Substitutions in a nanobody against a bacterial thioredoxin-like protein

The binder covered a patch of a bacterial thioredoxin-like fold domain-containing protein made up of a short helix, the loop following it, and a cysteine-bearing segment near the N-terminus. All structures and binding outcomes here were predicted by modeling, not measured.

Target sequence: MEIKILGTGCSNCKKLEANTKEAVKELNVDAQIIKVEDIRDIMKYGVMRTPAIVINEKVKMFGKVCTVDEIKKYISDEK

Starting nanobody, the first incumbent: QVQLVESGGGLVQAGDSLRLSCAASGRTDGIKFMAWFRQAPGKEREFVAAIEWSTGDPYYADSVRGRFTISKDNAKNTVNLRMNSLKSEDTAIYYCAAFVLVRDKRTGDKELRTYWGQGTQVTVSS

The two are predicted to dock like this:
Amino acid sequence: MEIKILGTGCSNCKKLEANTKEAVKELNVDAQIIKVEDIRDIMKYGVMRTPAIVINEKVKMFGKVCTVDEIKKYISDEK
Amino acid sequence: QVQLVESGGGLVQAGDSLRLSCAASGRTDGIKFMAWFRQAPGKEREFVAAIEWSTGDPYYADSVRGRFTISKDNAKNTVNLRMNSLKSEDTAIYYCAAFVLVRDKRTGDKELRTYWGQGTQVTVSS
């Protein structure tokens, strides 16, 4: 499972990354968390705003810092 | 706030060429990339081409490389997409996009935002 955090290194991007790490830890899933900070790579996803969370190449949310519980739900929805 | 207006769409035959234009207005000083996306009926919107505003460096999806050319006109804040050797699978609504770094004055953080045009229809008949 690949989880991508799209963002330009802002404080909200860091918080989303931290919440994602906690969600992965709480679910005890085998997931790779990848930061995508190059605009050339971010733009291909077509998100309206950063930060954004992408799981297995599917955009789950953009423009907010998802809570740990929300991220756990997104992870659980992906097999 | 950026406003984008596409033009140049239409009905053409396979093998024809078409030129799309997109004019940007409003607060354009933060634009980092301008791009074209397209959405065919029943499909997700997909990346077509982009141009880095500061360098003029172009980027293309594999499906259009060698057939499409993106260019810009700095004086008019306009990006153009010249589409050659059109195929029926190029039929889609083409959307102009602007990728803008916006600074949050409260935090000083930079956020990437994407502004979209309303789209222009390109139909390629066989």

Numbering ran sequentially along each chain, without an antibody scheme. Substitutions always refer to the binder.

1. Per the model, T to S at position 114 greatly enhanced recognition of the target. Both CDR3 residues hydrogen-bonded to the backbone of target V47 and M48, but serine gave up threonine's packing against M48. Binder R45 gained a hydrogen bond to target G46, while binder K32 left target I39. Removing the methyl group may have let the loop sit closer. This variant became the incumbent.

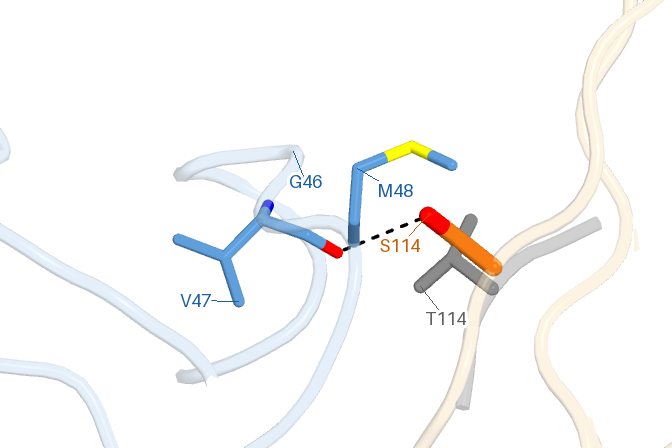
T to S at position 114 beside target G46, V47 and M48, with the old side chain gray, the new one orange and target residues blue. Throughout, dashed lines are the polar contacts of just the one model drawn; the description keeps to bonds found in a majority of the models.

2. For D to Y at position 109, the computed verdict was destabilizing for binding. Aspartate had hydrogen-bonded to the side chain and backbone of target S11. Tyrosine lay against target C10 and S11 without those bonds, suggesting that this spot favored a carboxylate acceptor.

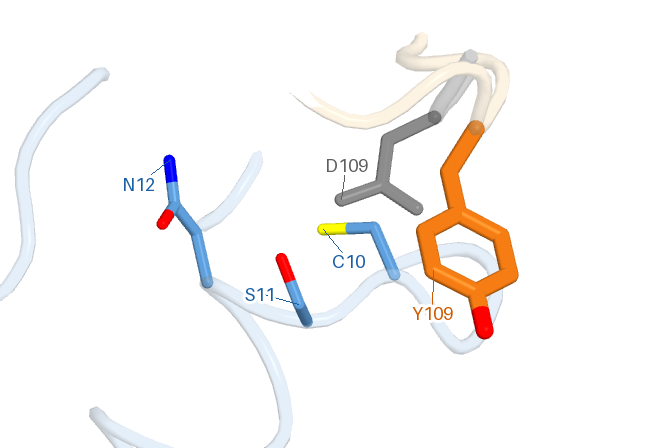
D to Y at position 109, with target C10, S11 and N12.

3. The variant carrying Y to L at position 59, E to N at 111 and L to T at 112 underperformed the incumbent in predicted binding. In CDR2, L59 traded target R40 for K44. N111, like the glutamate, only grazed the target. T112 kept the backbone bonds to target T50 but lost I42, possibly weakening a hydrophobic anchor, though no substitution was isolated.

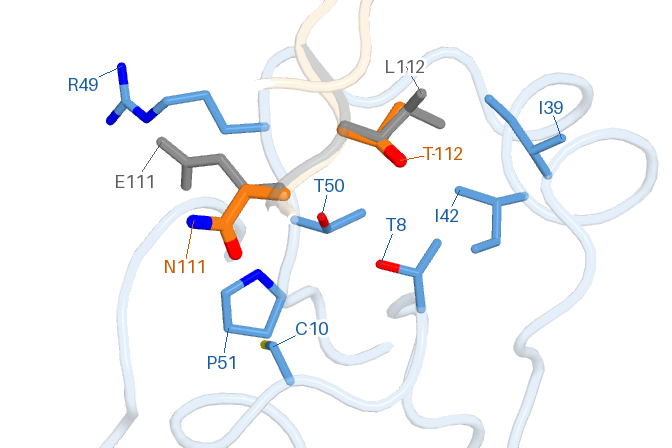
L to T at position 112 and E to N at 111, with target residues including I39, I42 and T50.

4. With D to N at position 57, V to R at 100 and K to E at 110, the modeled hold on the target was neither firmer nor looser. Positions 57 and 100 made no lasting contact before or after. E110 lost the backbone hydrogen bond to target T8, apparently at little net cost. The incumbent stayed.

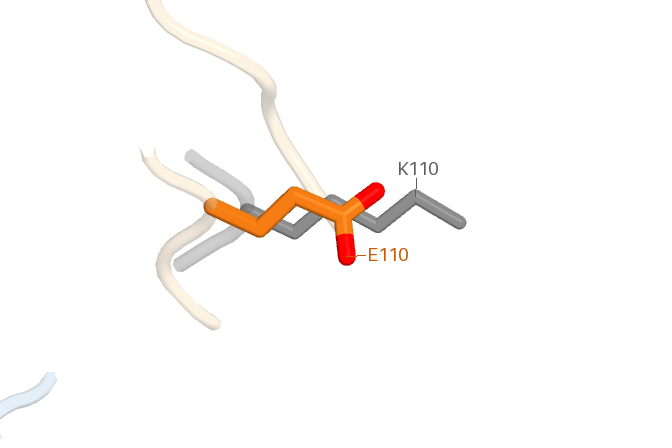
K to E at position 110, with no target residue near enough to draw.

5. With S to L at position 114, predicted affinity came out far behind the incumbent's. Leucine pressed against target G46, V47 and M48 but could not supply serine's hydrogen bond to V47. Binder framework residues F37 and W116 lost target K44 and G46, respectively, as though the extra bulk had pushed them away.

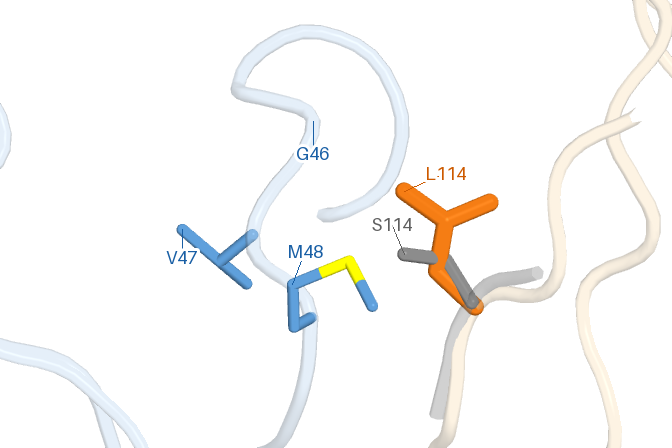
S to L at position 114, with target G46, V47 and M48.

6. According to the prediction, the variant with D to A at position 109, L to R at 112 and S to D at 114 bound far worse. The model could not place it reliably, leaving its contacts unknown. Alanine removed the carboxylate serving target S11, while the other substitutions put charges at a hydrophobic site and beside the target backbone. Any could have contributed.

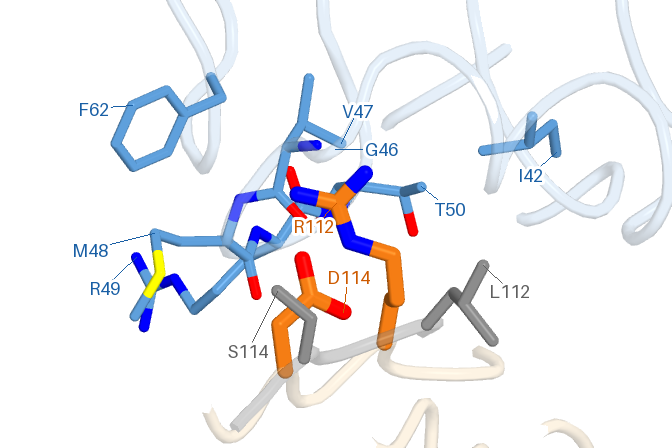
L to R at position 112 and S to D at 114, laid onto the earlier design's pose near target I42, V47, M48 and T50.

7. Per the model, E to T at position 111, R to E at 113 and S to Y at 114 severely impaired recognition. T111 remained peripheral, and E113 removed a like-charge pairing with target R49 without forming a salt bridge. Y114 reached target M43 but lost the V47 bond. Binder F37, R45 and W116 all lost contacts, which resembled the leucine variant and suggested crowding at 114.

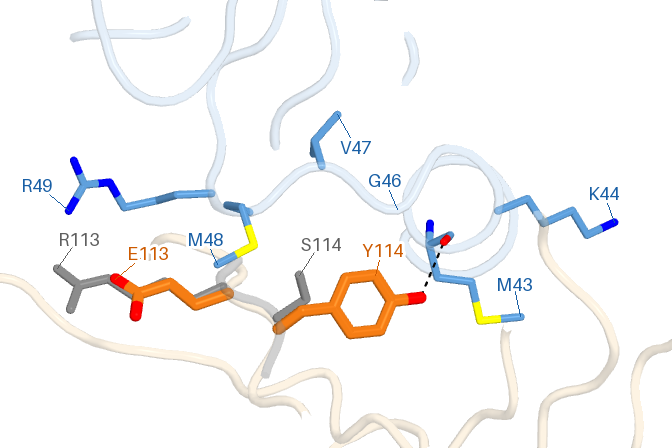
S to Y at position 114 and R to E at 113, with target residues including M43, V47 and R49.

8. For F to L at position 33, the computed verdict was neutral for binding. This CDR1 residue retained target I39 and M43 while losing R40, so an aromatic ring seemed unnecessary. The substitution was not kept.

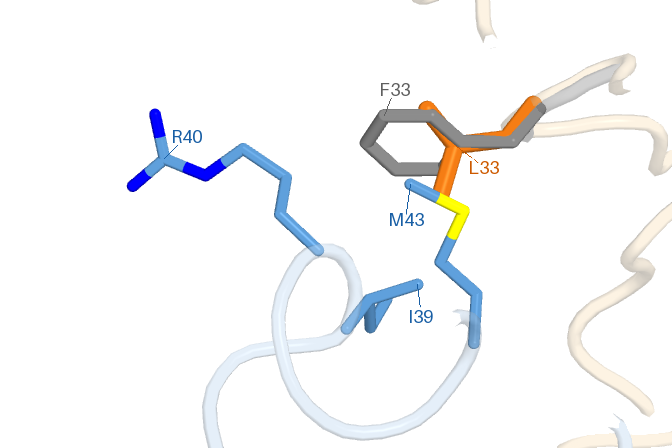
F to L at position 33, with target I39, R40 and M43.

9. The variant carrying L to H at position 112, R to D at 113 and S to I at 114 greatly underperformed the incumbent in modeled binding. No dependable arrangement of the complex emerged. A polar ring at the site touching target I39 and I42, and a branched side chain replacing serine's hydroxyl, were both plausible liabilities.

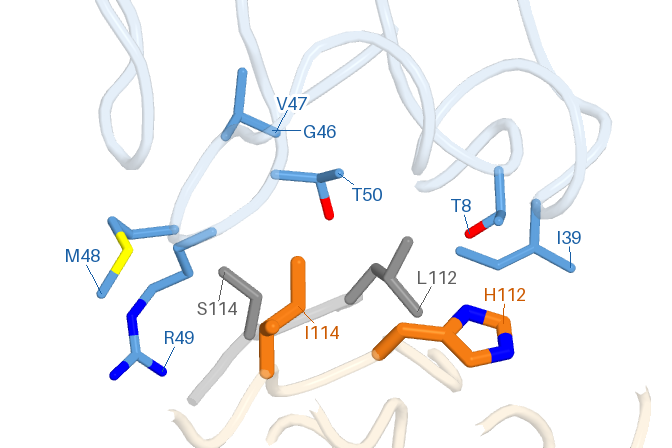
L to H at position 112 and S to I at 114, with target residues including I39, V47 and T50.

10. With G to S at position 30, L to I at 112 and R to V at 113, the predicted hold was firmer. Position 30 made no stable contact either way. I112 added packing against target T8 and T50 to that with I39 and I42. V113 still touched target R49, without arginine's like charge. Target R40 also gained a salt bridge from binder E52 and a hydrogen bond from binder Y59. Closer fit and reduced repulsion could both have helped, and all three substitutions entered the incumbent.

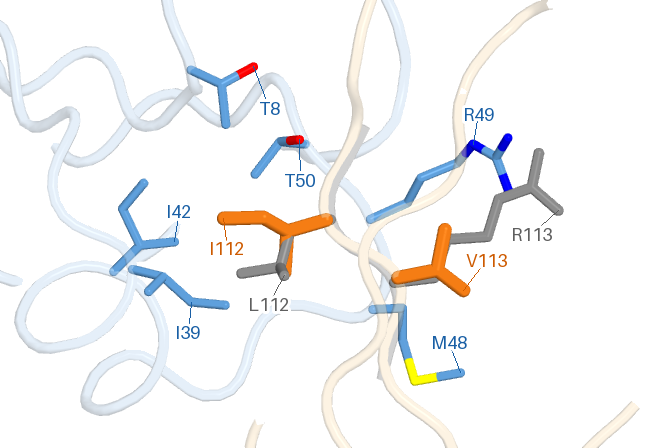
L to I at position 112 and R to V at 113, with target residues including T8, I42, R49 and T50.

11. With D to P at position 109, I to L at 112 and V to F at 113, computed affinity came out far behind. P109 touched target G9 and C10 but lost the S11 hydrogen bonds, and L112 lost target T8. F113 still lay against target R49. The missing bonds and proline's rigid backbone were possible causes.

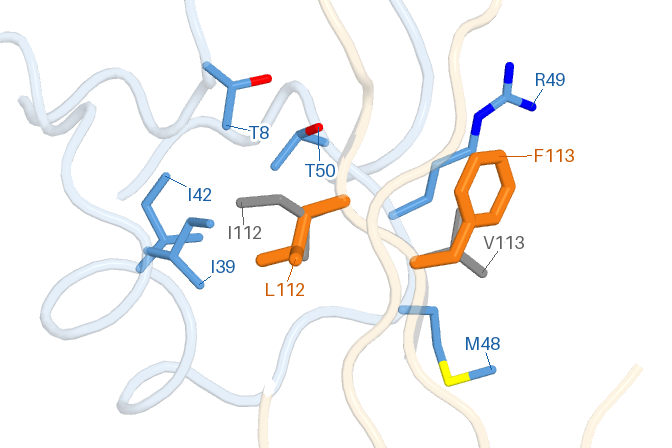
I to L at position 112 and V to F at 113, with target residues including T8, I39 and R49.

12. According to the prediction, the variant with K to R at position 110 bound about as well as the incumbent, which stayed. The bond to target T8 persisted, being made through the binder's backbone. Binder E52 and Y59 lost their polar links to target R40, suggesting that these mattered little.

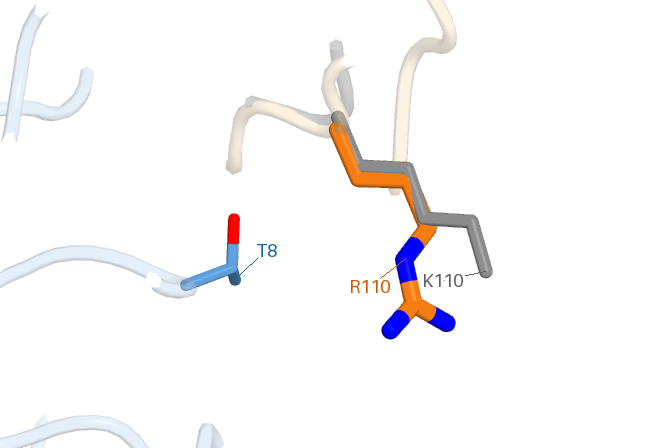
K to R at position 110, with target T8.

13. Per the model, Y to W at position 59 severely impaired recognition. Tryptophan rested against target R40 and M43 but lacked tyrosine's hydrogen bond to R40. The previous variant had lost that bond harmlessly, so the contacts did not explain the drop; the larger ring may have fitted poorly.

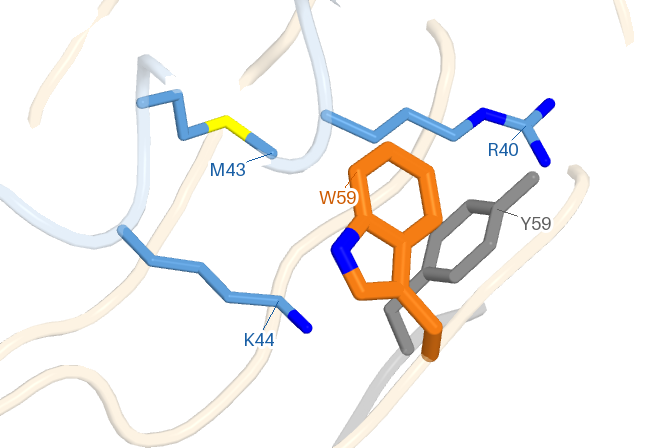
Y to W at position 59, with target R40, M43 and K44.

14. For D to E at position 109, the computed verdict was neutral for binding. Glutamate preserved the contact with target C10 and the hydrogen bonds to S11, implying that the carboxylate mattered more than its reach. The incumbent was unchanged.

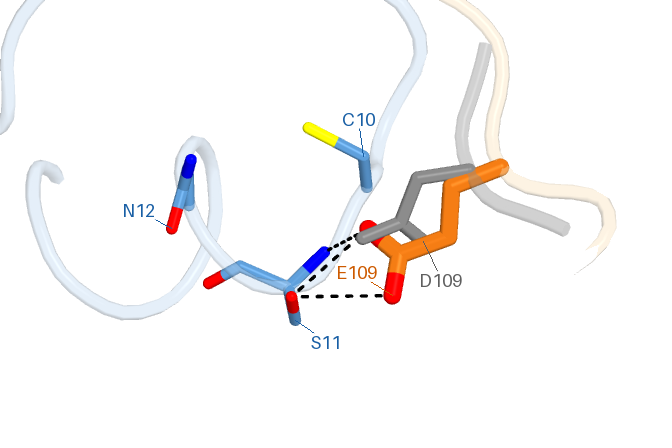
D to E at position 109, with target C10, S11 and N12.

15. The variant carrying Y to W at position 59, K to F at 110 and V to I at 113 greatly underperformed the incumbent in predicted binding. F110 and I113 kept their contacts with target T8 and R49. W59 again touched target R40 without hydrogen-bonding, although binder D57 gained a salt bridge there. Tryptophan, already costly alone, was the likeliest cause.

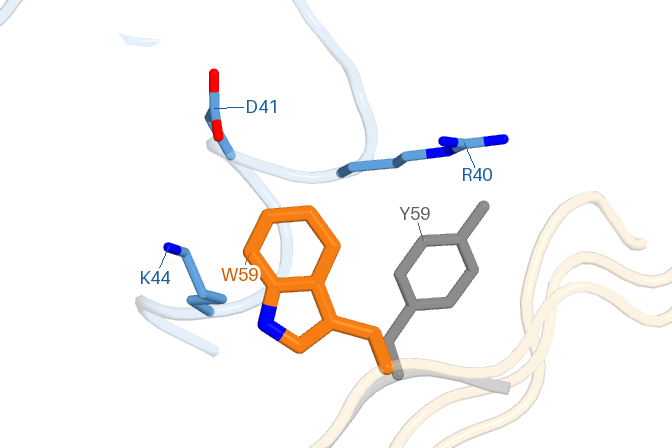
Y to W at position 59, with target R40, D41 and K44.

16. With F to I at position 33, D to E at 109 and E to L at 111, the modeled hold was firmer. I33 retained target I39, R40 and M43, and E109 kept the S11 bonds. L111 replaced a salt bridge to target R49 with nonpolar contact. Binder F47 and F99 gained target M43 and G46, respectively, while binder Y59 lost its hydrogen bond. Since E109 alone had been neutral, improved packing from the other substitutions seemed plausible. This variant became the incumbent.

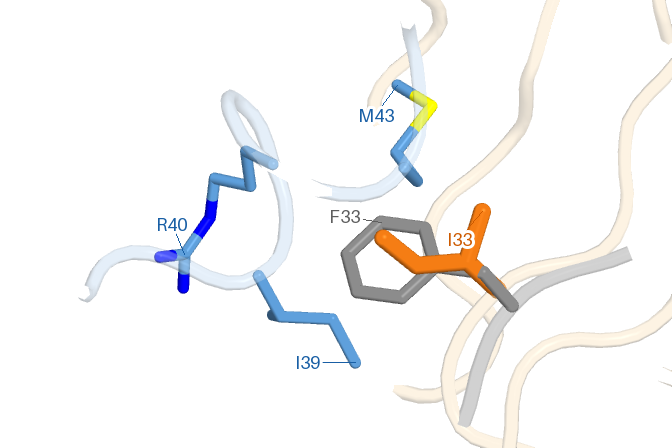
F to I at position 33, with target I39, R40 and M43.

17. With I to L at position 33, L to E at 111 and I to L at 112, predicted affinity came out behind. L33 touched the same target residues, and E111 restored the salt bridge to target R49. However, L112 lost packing against target T8 and T50, and binder F99 left target G46. The salt bridge apparently did not offset the looser fit.

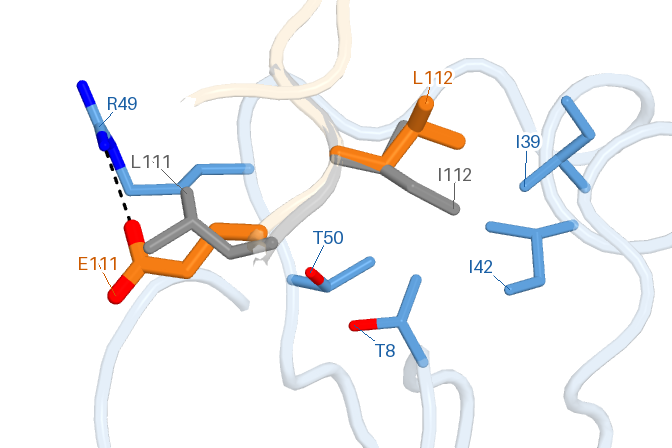
I to L at position 112 and L to E at 111, with target residues including T8, R49 and T50.

18. According to the prediction, the variant with L to K at position 101, K to Y at 110 and S to K at 114 bound far worse. Its placement was too uncertain to assign contacts. L101 had only brushed the target and position 110 had bonded through its backbone, so suspicion fell mainly on the long lysine at 114.

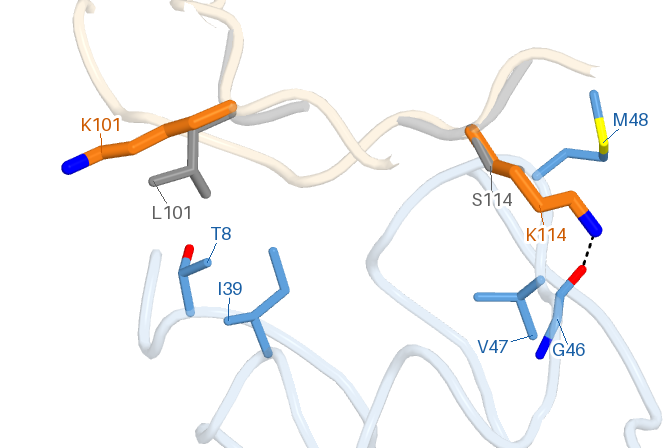
S to K at position 114 and L to K at 101, with target residues including I39, V47 and M48.

19. Per the model, F to V at position 99, L to F at 101 and V to M at 113 impaired recognition. V99 kept target M43 but exchanged G46 for I39, which F101 also contacted. M113 only skimmed target R49, and binder L111 lost that residue too. Thinner coverage of the target loop may have outweighed the gains.

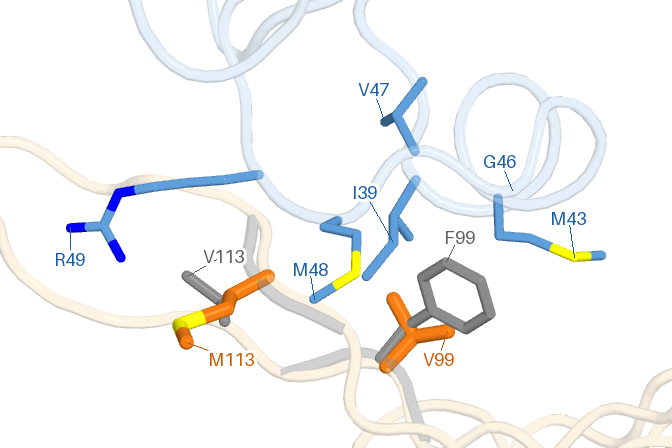
F to V at position 99 and V to M at 113, with target residues including M43, G46 and R49.

Variant 16 was the best design overall, predicted to bind far better than the start. It carried S30, I33, E109, L111, I112, V113 and S114, and its interface was modeled with confidence.

Final sequence: QVQLVESGGGLVQAGDSLRLSCAASGRTDSIKIMAWFRQAPGKEREFVAAIEWSTGDPYYADSVRGRFTISKDNAKNTVNLRMNSLKSEDTAIYYCAAFVLVRDKRTGEKLIVSYWGQGTQVTVSS

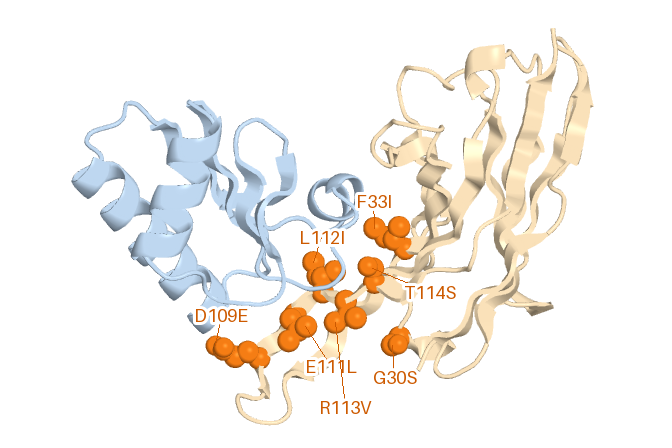
The final complex, with the target pale blue, the binder pale orange and side chains differing from the start as orange spheres.

The predictions favored a CDR3 lying close along target V47 to T50, secured by backbone hydrogen bonds. The clearest preference was for a small hydroxyl side chain, serine, at binder position 114. Position 109 favored aspartate or glutamate for target S11, and position 59 favored tyrosine beside target R40. Position 33 accepted aromatic or aliphatic side chains over target I39 and M43, with binder F37, F47, F99 and W116 covering the neighboring helix and loop. Combined substitutions also supported isoleucine at 112, against target I39 and I42, and aliphatic residues at 111 and 113, along target R49. The predictions argued against bulk at 114, tryptophan at 59 and losing the carboxylate at 109, and less directly against polar residues at 112 or charge at 114.